User: How does this nanobody sit on its target, an AMP-binding protein from an unclassified Kitasatospora?

Target: MRQRLPWPAADFDRRARRTPDAVALHDGEFMLTYRELATARDRLAVEIGRSRVPRGTLVGLRLGHGWLSVVGILGVRKHGCGYLPLDPRHPAARQHRLLRRAGVRHLLTESPDGLALEHLPTLSGRPVRAPVR

Starting design: QVQLVESGGRLVQTGGSLRLSCAASGDTFILYAMGWFRQAPGKEREFVAAIYWIGGSTYYADSVAGRFTISRDNAKNTVALQMNSLKPEDTAIYYCAAKHYTDLDGDYRYWGQGTQVTVSS

Modelled complex:
């Protein structure tokens, strides 16, 4: 589970209220304050909603940078979804198997021009028990 | 909200060179992909070049590849377009554009007012 929060989700909100200008994340020379991270979370949650992702579903996360994973988790949770982390370094077949078994229909990825949300079609082959919808 | 101001557009001769600049303010610059687009009279706006916030990867339209170079200076919050071997077909209003990494639709949402480049024979 490389894609996980460095703190419990409830703790993030408390830290963002108490110390908004403190550094929340380092990733090499890149850093974000709690204020900046909360802003990114809120922006991403709005974007997920505009993409008509149903609340209460799982969103796959295929993100290569640790700080992007934090933003992804916070945004997906803020929108009202769970998440399924995928490691981009693992073989594609392994990733597809996980998505199929979990019935994931939406995948947050990195693209050349930023984050992207993919709408996954019905997967071919022997079915995994997919969520209704 | 990021705000963008282009500069450097002018009249140049065919075969000449020109450097455009775009200053960004109002948000954290390194969280944006930056690009240049252009629109000639009577034509649709077209992609010219982009530079991404991580890794500095660059992308160019086929019509400008090898002639144009995009770069960014994260310390000064600027992006530049070096245009060499200019042709009359490069005549257009050039727009600086930005896309926040969380904008999921693939569209650039933040635009400057444009700077006119005119390439004469």
């Amino acid at each position: 589970m490389r894609q996980r929060l460095p703190w419990p989700a409830a703790d993030f909100d408390r830290r963002a209220r108490r110390t908004p200008d403190a550094v929340a994340l380092h990733d090499g020379e890149f850093m974000l304050t709690y204020r900046e991270l909360a802003t990114a979370r809120d922006r991403l949650a709005v974007e997920i909603g505009r993409s008509r992702v149903p609340r209460g579903t799982l969103v796959g996360l295929r993100l290569g940078h640790g700080w992007l994973s934090v933003v992804g988790i916070l945004g997906v949770r803020k929108h009202g979804c769970g998440y399924l982390p995928l490691d981009p370094r693992h073989p594609a077949a392994r990733q597809h198997r996980l998505l199929r078994r979990a019935g994931v229909r939406h995948l947050l990825t990195e693209s050349p021009d930023g984050l992207a949300l993919e709408h996954l079609p019905t997967l071919s082959g022997r079915p995994v028990r997919a969520p209704v919808r | 909200q990021v705000q963008l101001v282009e500069s450097g557009g002018r009249l140049v001769q065919t075969g000449g060179s020109l450097r455009l600049s775009c200053a960004a303010s109002g948000d954290t610059f390194i969280l944006y992909a930056m690009g240049w687009f252009r629109q000639a009279p009577g034509k649709e706006r077209e992609f010219v070049a982009a530079i991404y916030w991580i890794g500095g990867s660059t992308y160019y339209a086929d019509s400008v590849a090898g002639r144009f170079t995009i770069s960014r200076d994260n310390a000064k919050n600027t992006v530049a377009l070096q245009m060499n071997s200019l042709k009359p077909e490069d005549t257009a209003i050039y727009y600086c554009a930005a896309k926040h990494y969380t904008d999921l639709d693939g569209d650039y949402r933040y635009w400057g007012q444009g700077t006119q480049v005119t390439v004469s024979s």

Expert: Every structure and binding outcome here is a prediction from a modelled interface, not a measurement. Numbering runs sequentially along each chain.

Binder L31, W53, I54 and Y101 gather around target W67. In CDR3, Y101 pairs backbones with target L115, while L104 lies against target L44 and I48. Binder D27, K99 and R109 form salt bridges with target R43, D113 and E47, respectively. This design is the first reference.

User: How does the I54F, D103G variant bind compared with the reference?

Expert: It is predicted to bind more weakly. In CDR2, F54 keeps the contact with target W67. G103 removes a repulsion with target E47, but binder L104 loses its backbone hydrogen bond there, perhaps because glycine loosens CDR3.

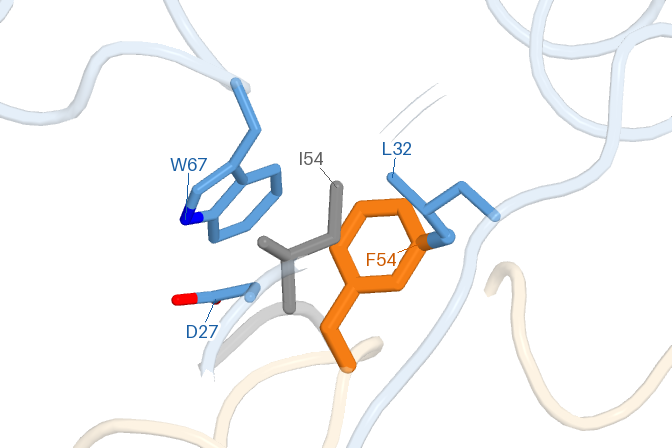
I54F near target D27, L32 and W67, with the old side chain gray, the new one orange and target residues blue. Throughout, dashed lines are the polar contacts of just the one model drawn; the text counts only contacts that most of the models share.

User: Is L104G with R109D likely to strengthen binding?

Expert: No, it probably weakens it greatly. No reliable pose emerges, but these CDR3 swaps remove a well-packed leucine and reverse the charge that paired with target E47.

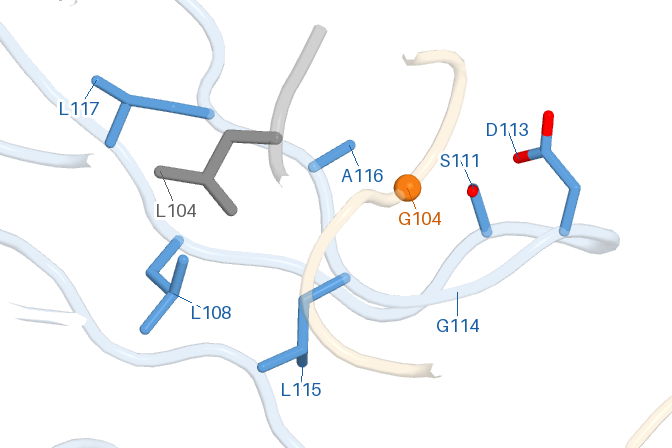
L104G on the earlier pose, near target L115, A116 and L117.

User: Is I30W with K99W expected to increase affinity?

Expert: No; a large decrease is expected, and the placement is uncertain. Tryptophan cannot replace K99's salt bridge to target D113, and may be too bulky where CDR1's I30 met target F30.

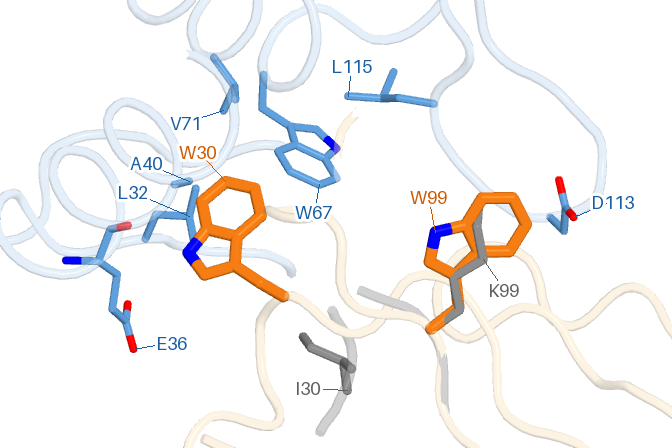
K99W and I30W on the earlier pose, near target E36, W67 and D113.

User: Consider H100Y with T102A. Does it raise, lower or preserve binding?

Expert: It raises predicted binding and becomes the reference. In CDR3, Y100 rests against target R43 without histidine's hydrogen bond, and A102 still touches target L44. Between them, Y101 gains a hydrogen bond to target A40's backbone. The loop may fit the helix better, though neither swap is isolated.

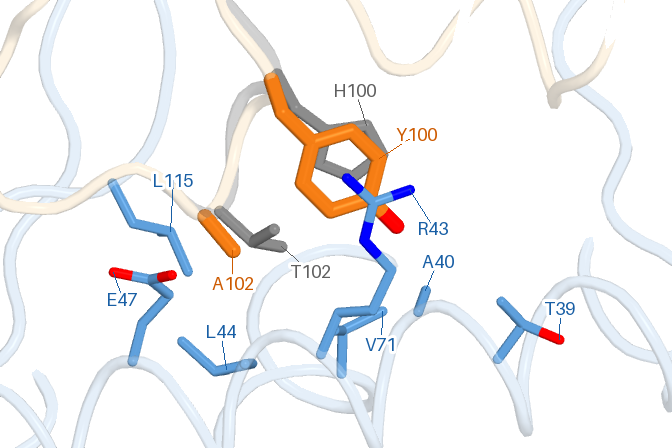
H100Y and T102A near target A40, R43 and L44.

User: How does I54F with Y108D compare?

Expert: Modelled binding is weaker. F54 reaches target F30, L32 and W67, whereas the reference's I54 has no lasting contact; CDR3 position 108 has none before or after. The pose shifts and binder I30 leaves target F30, but the contacts offer no clear cause.

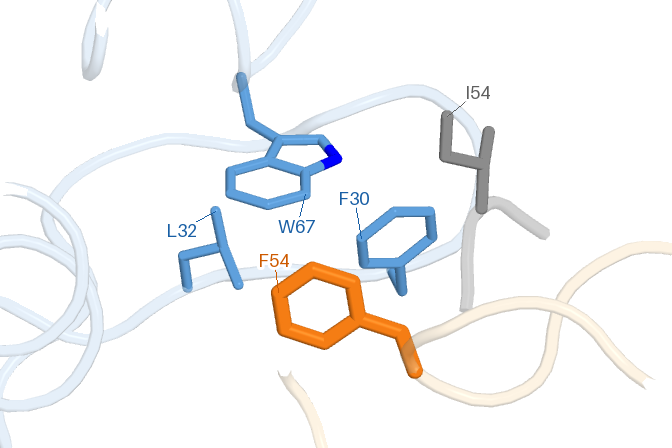
I54F near target F30, L32 and W67.

User: Is I54F with Y101I likely to strengthen binding?

Expert: Yes, that is the prediction, and both swaps carry forward. F54 meets target E29 and F30. I101 keeps the backbone bond to target L115, trading side-chain contacts with target A40, V71 and L115 for W67, L68 and G114. Since I54F lost in both variants retaining Y101, the smaller isoleucine may help accommodate it.

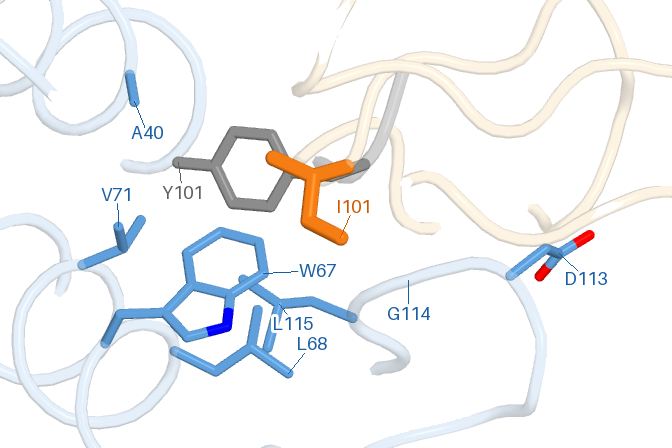
Y101I near target W67, L68, G114 and L115.

User: Should D103G with Y108D increase affinity?

Expert: No; a large drop is expected. G103 removes one negative charge near target E47, but D108 adds another. Binder R109 switches from target E47 to D113, and binder Y110 loses its hydrogen bond to target R43. Glycine's flexibility may again be costly.

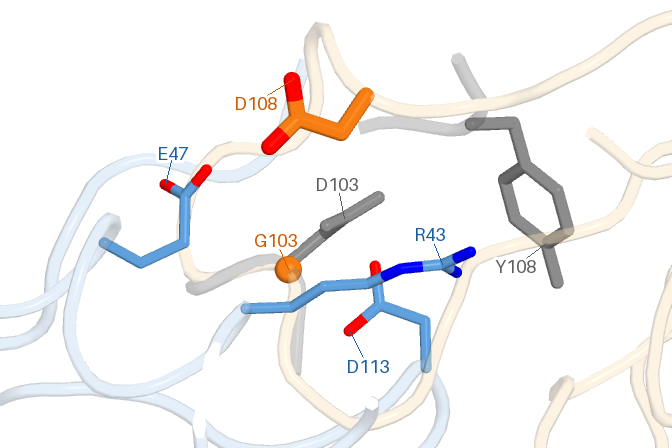
D103G and Y108D near target R43, E47 and D113.

User: Does L31S with I101F raise, lower or preserve binding?

Expert: It sharply lowers predicted binding. Small, polar S31 gives up CDR1's packing against target L32 and W67, and the salt bridge from binder D27 disappears. F101 keeps the backbone bond and adds packing with target A40, V71 and L115, apparently without compensating.

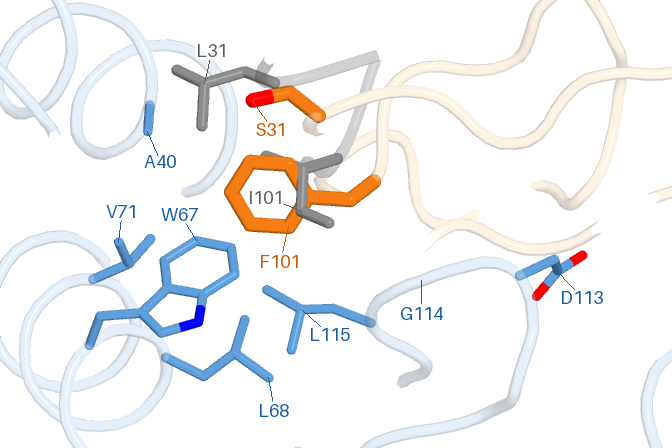
I101F and L31S near target A40, W67 and V71.

User: How does the T28P, F54Y variant bind?

Expert: Far more weakly than the reference, by prediction. In CDR1, proline still touches target E36 but loses threonine's hydrogen bond. Y54 gains one to target D27, while binder I101 leaves target L68 and G114. Those losses may outweigh the gain.

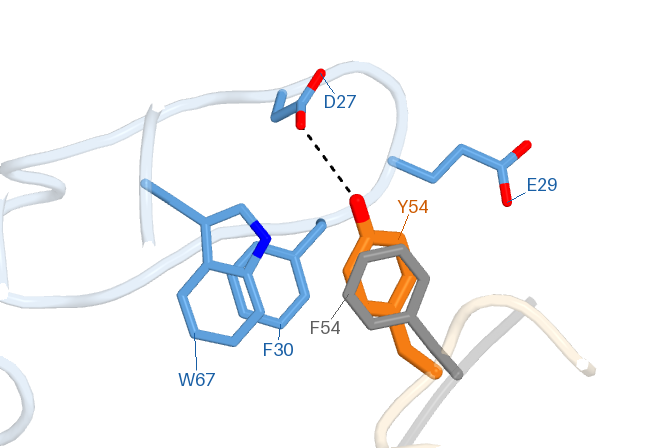
F54Y near target D27, F30 and W67.

User: Is D103Y with R109S likely to strengthen binding?

Expert: No, it probably weakens it considerably. Y103 replaces repulsion with packing at target E47, but S109 abandons the salt bridge there, and binder Y110 loses its bond to target R43. This charged helix may need polar partners.

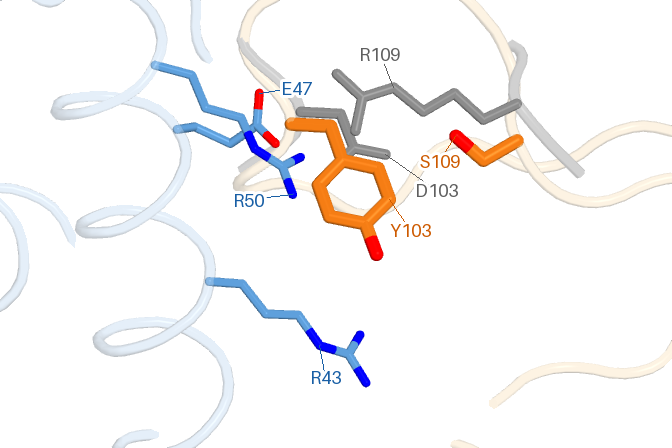
D103Y and R109S near target R43, E47 and R50.

User: Is I30S with Y108D expected to increase affinity?

Expert: Yes, an increase is expected, making this the reference. S30 gives up isoleucine's packing against target F30 and only grazes target M31, L32 and E36. Y108 brushed target D113; D108 sits near like-charged target E47. Neither looks helpful locally, so the benefit may lie elsewhere: binder A50 and framework F47 now meet target P112.

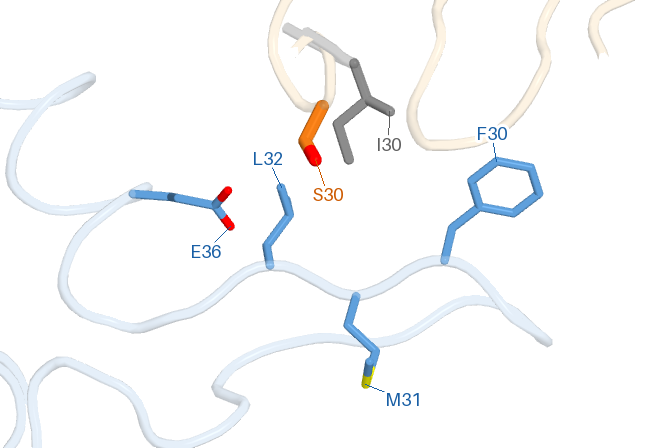
I30S near target F30, M31, L32 and E36.

User: Consider L31P with G55Y. What happens to binding?

Expert: It is predicted to fall steeply, with no dependable pose. L31 lay against target L32, E36 and W67, and proline may distort its loop. In CDR2, G55 skimmed target D27 and W67, where tyrosine may not fit.

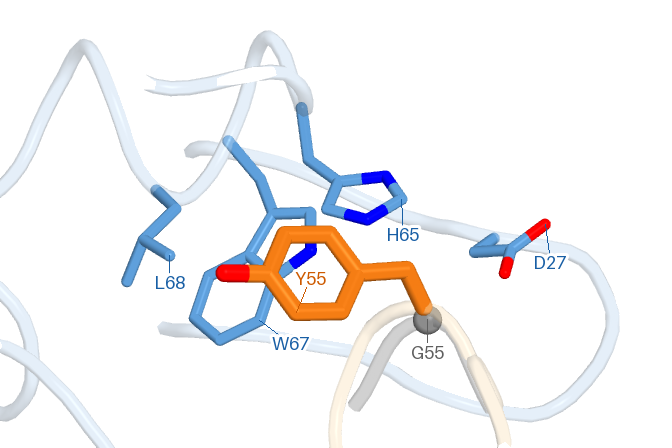
G55Y on the earlier pose, near target D27, H65 and W67.

User: How does L31V with G55N compare with the reference?

Expert: Computed binding is much weaker, and the pose again unresolved. Valine may lack leucine's reach toward target W67, or position 55 may need glycine's small size and backbone freedom.

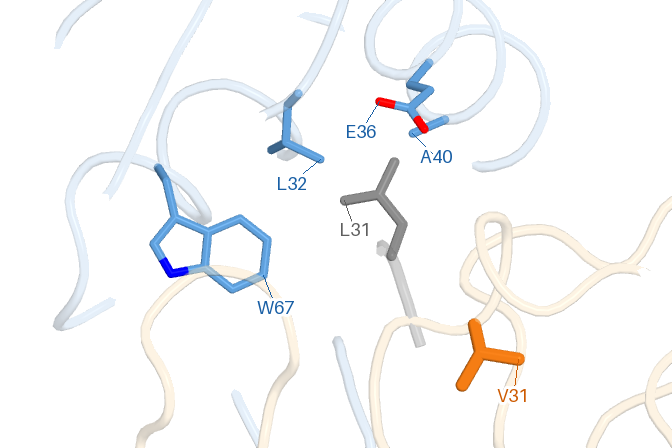
L31V on the earlier pose, near target L32, E36 and W67.

User: Are the reversions F54I and I101Y likely to strengthen binding?

Expert: No, a large loss is predicted. In the reference, F54 spreads across target L25 to D27, F30 to L32, and W67; I54 merely brushes target D27. Y101 regains its bond to target A40, but the pose shifts. The lost aromatic packing plausibly matters.

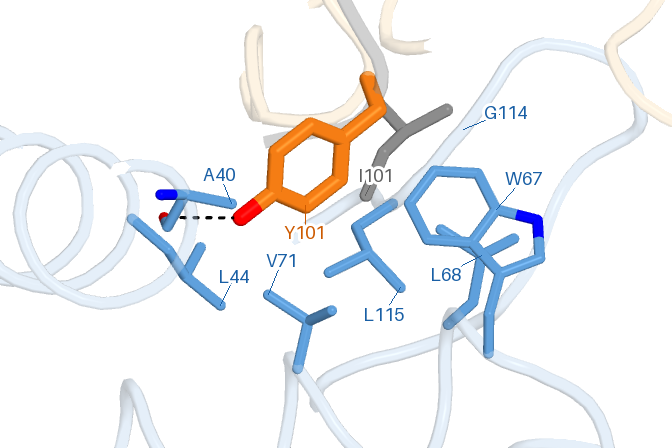
I101Y near target A40, W67, V71 and L115.

User: Should Y52K with F54L increase affinity?

Expert: No; a steep decrease is expected. In CDR2, K52 gains a salt bridge to target E110 but loses tyrosine's packing against target W67 and L68 and its bonds to the target backbone at S111 and G114. L54 retains only target F30 and W67. Flat rings seem to suit this surface better.

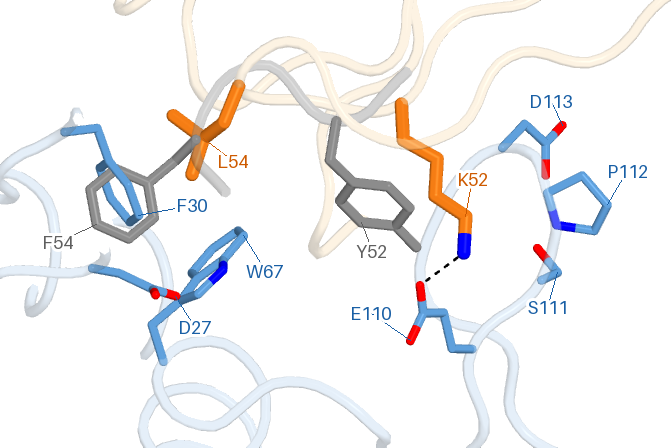
F54L and Y52K near target F30, W67 and E110.

User: Which design is best overall?

Expert: The one carrying I30S, I54F, H100Y, Y101I, T102A and Y108D. It has a confidently modelled interface and is predicted to bind far better than the start.

Final design: QVQLVESGGRLVQTGGSLRLSCAASGDTFSLYAMGWFRQAPGKEREFVAAIYWFGGSTYYADSVAGRFTISRDNAKNTVALQMNSLKPEDTAIYYCAAKYIADLDGDDRYWGQGTQVTVSS

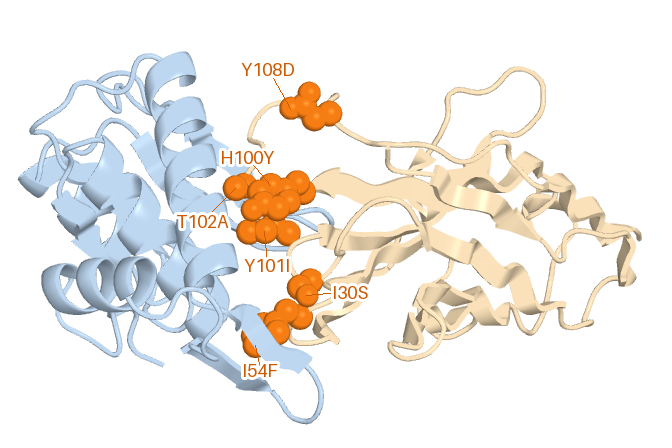
The final complex, with the target pale blue, the binder pale orange and changed side chains as orange spheres.

User: What does this target want from a binder?

Expert: The predictions favor hydrophobic cover around target F30 and W67, supplied by leucine at binder 31, phenylalanine at 54 and a tyrosine at 52 that also hydrogen-bonds to the target backbone. In CDR3, they favor aromatic Y100 against target R43, compact I101 pairing backbones with target L115, and small A102 and aliphatic L104 against target L44. Positive K99 and R109 face target D113, while acidic D103 pairs with target R43.

They disfavor shortening binder L31, enlarging G55, replacing F54 even with tyrosine, putting proline at 28 or 31 or glycine at 103 or 104, and removing the positive charge at 99 or 109. Because the swaps came in pairs, each single-position preference remains an inference.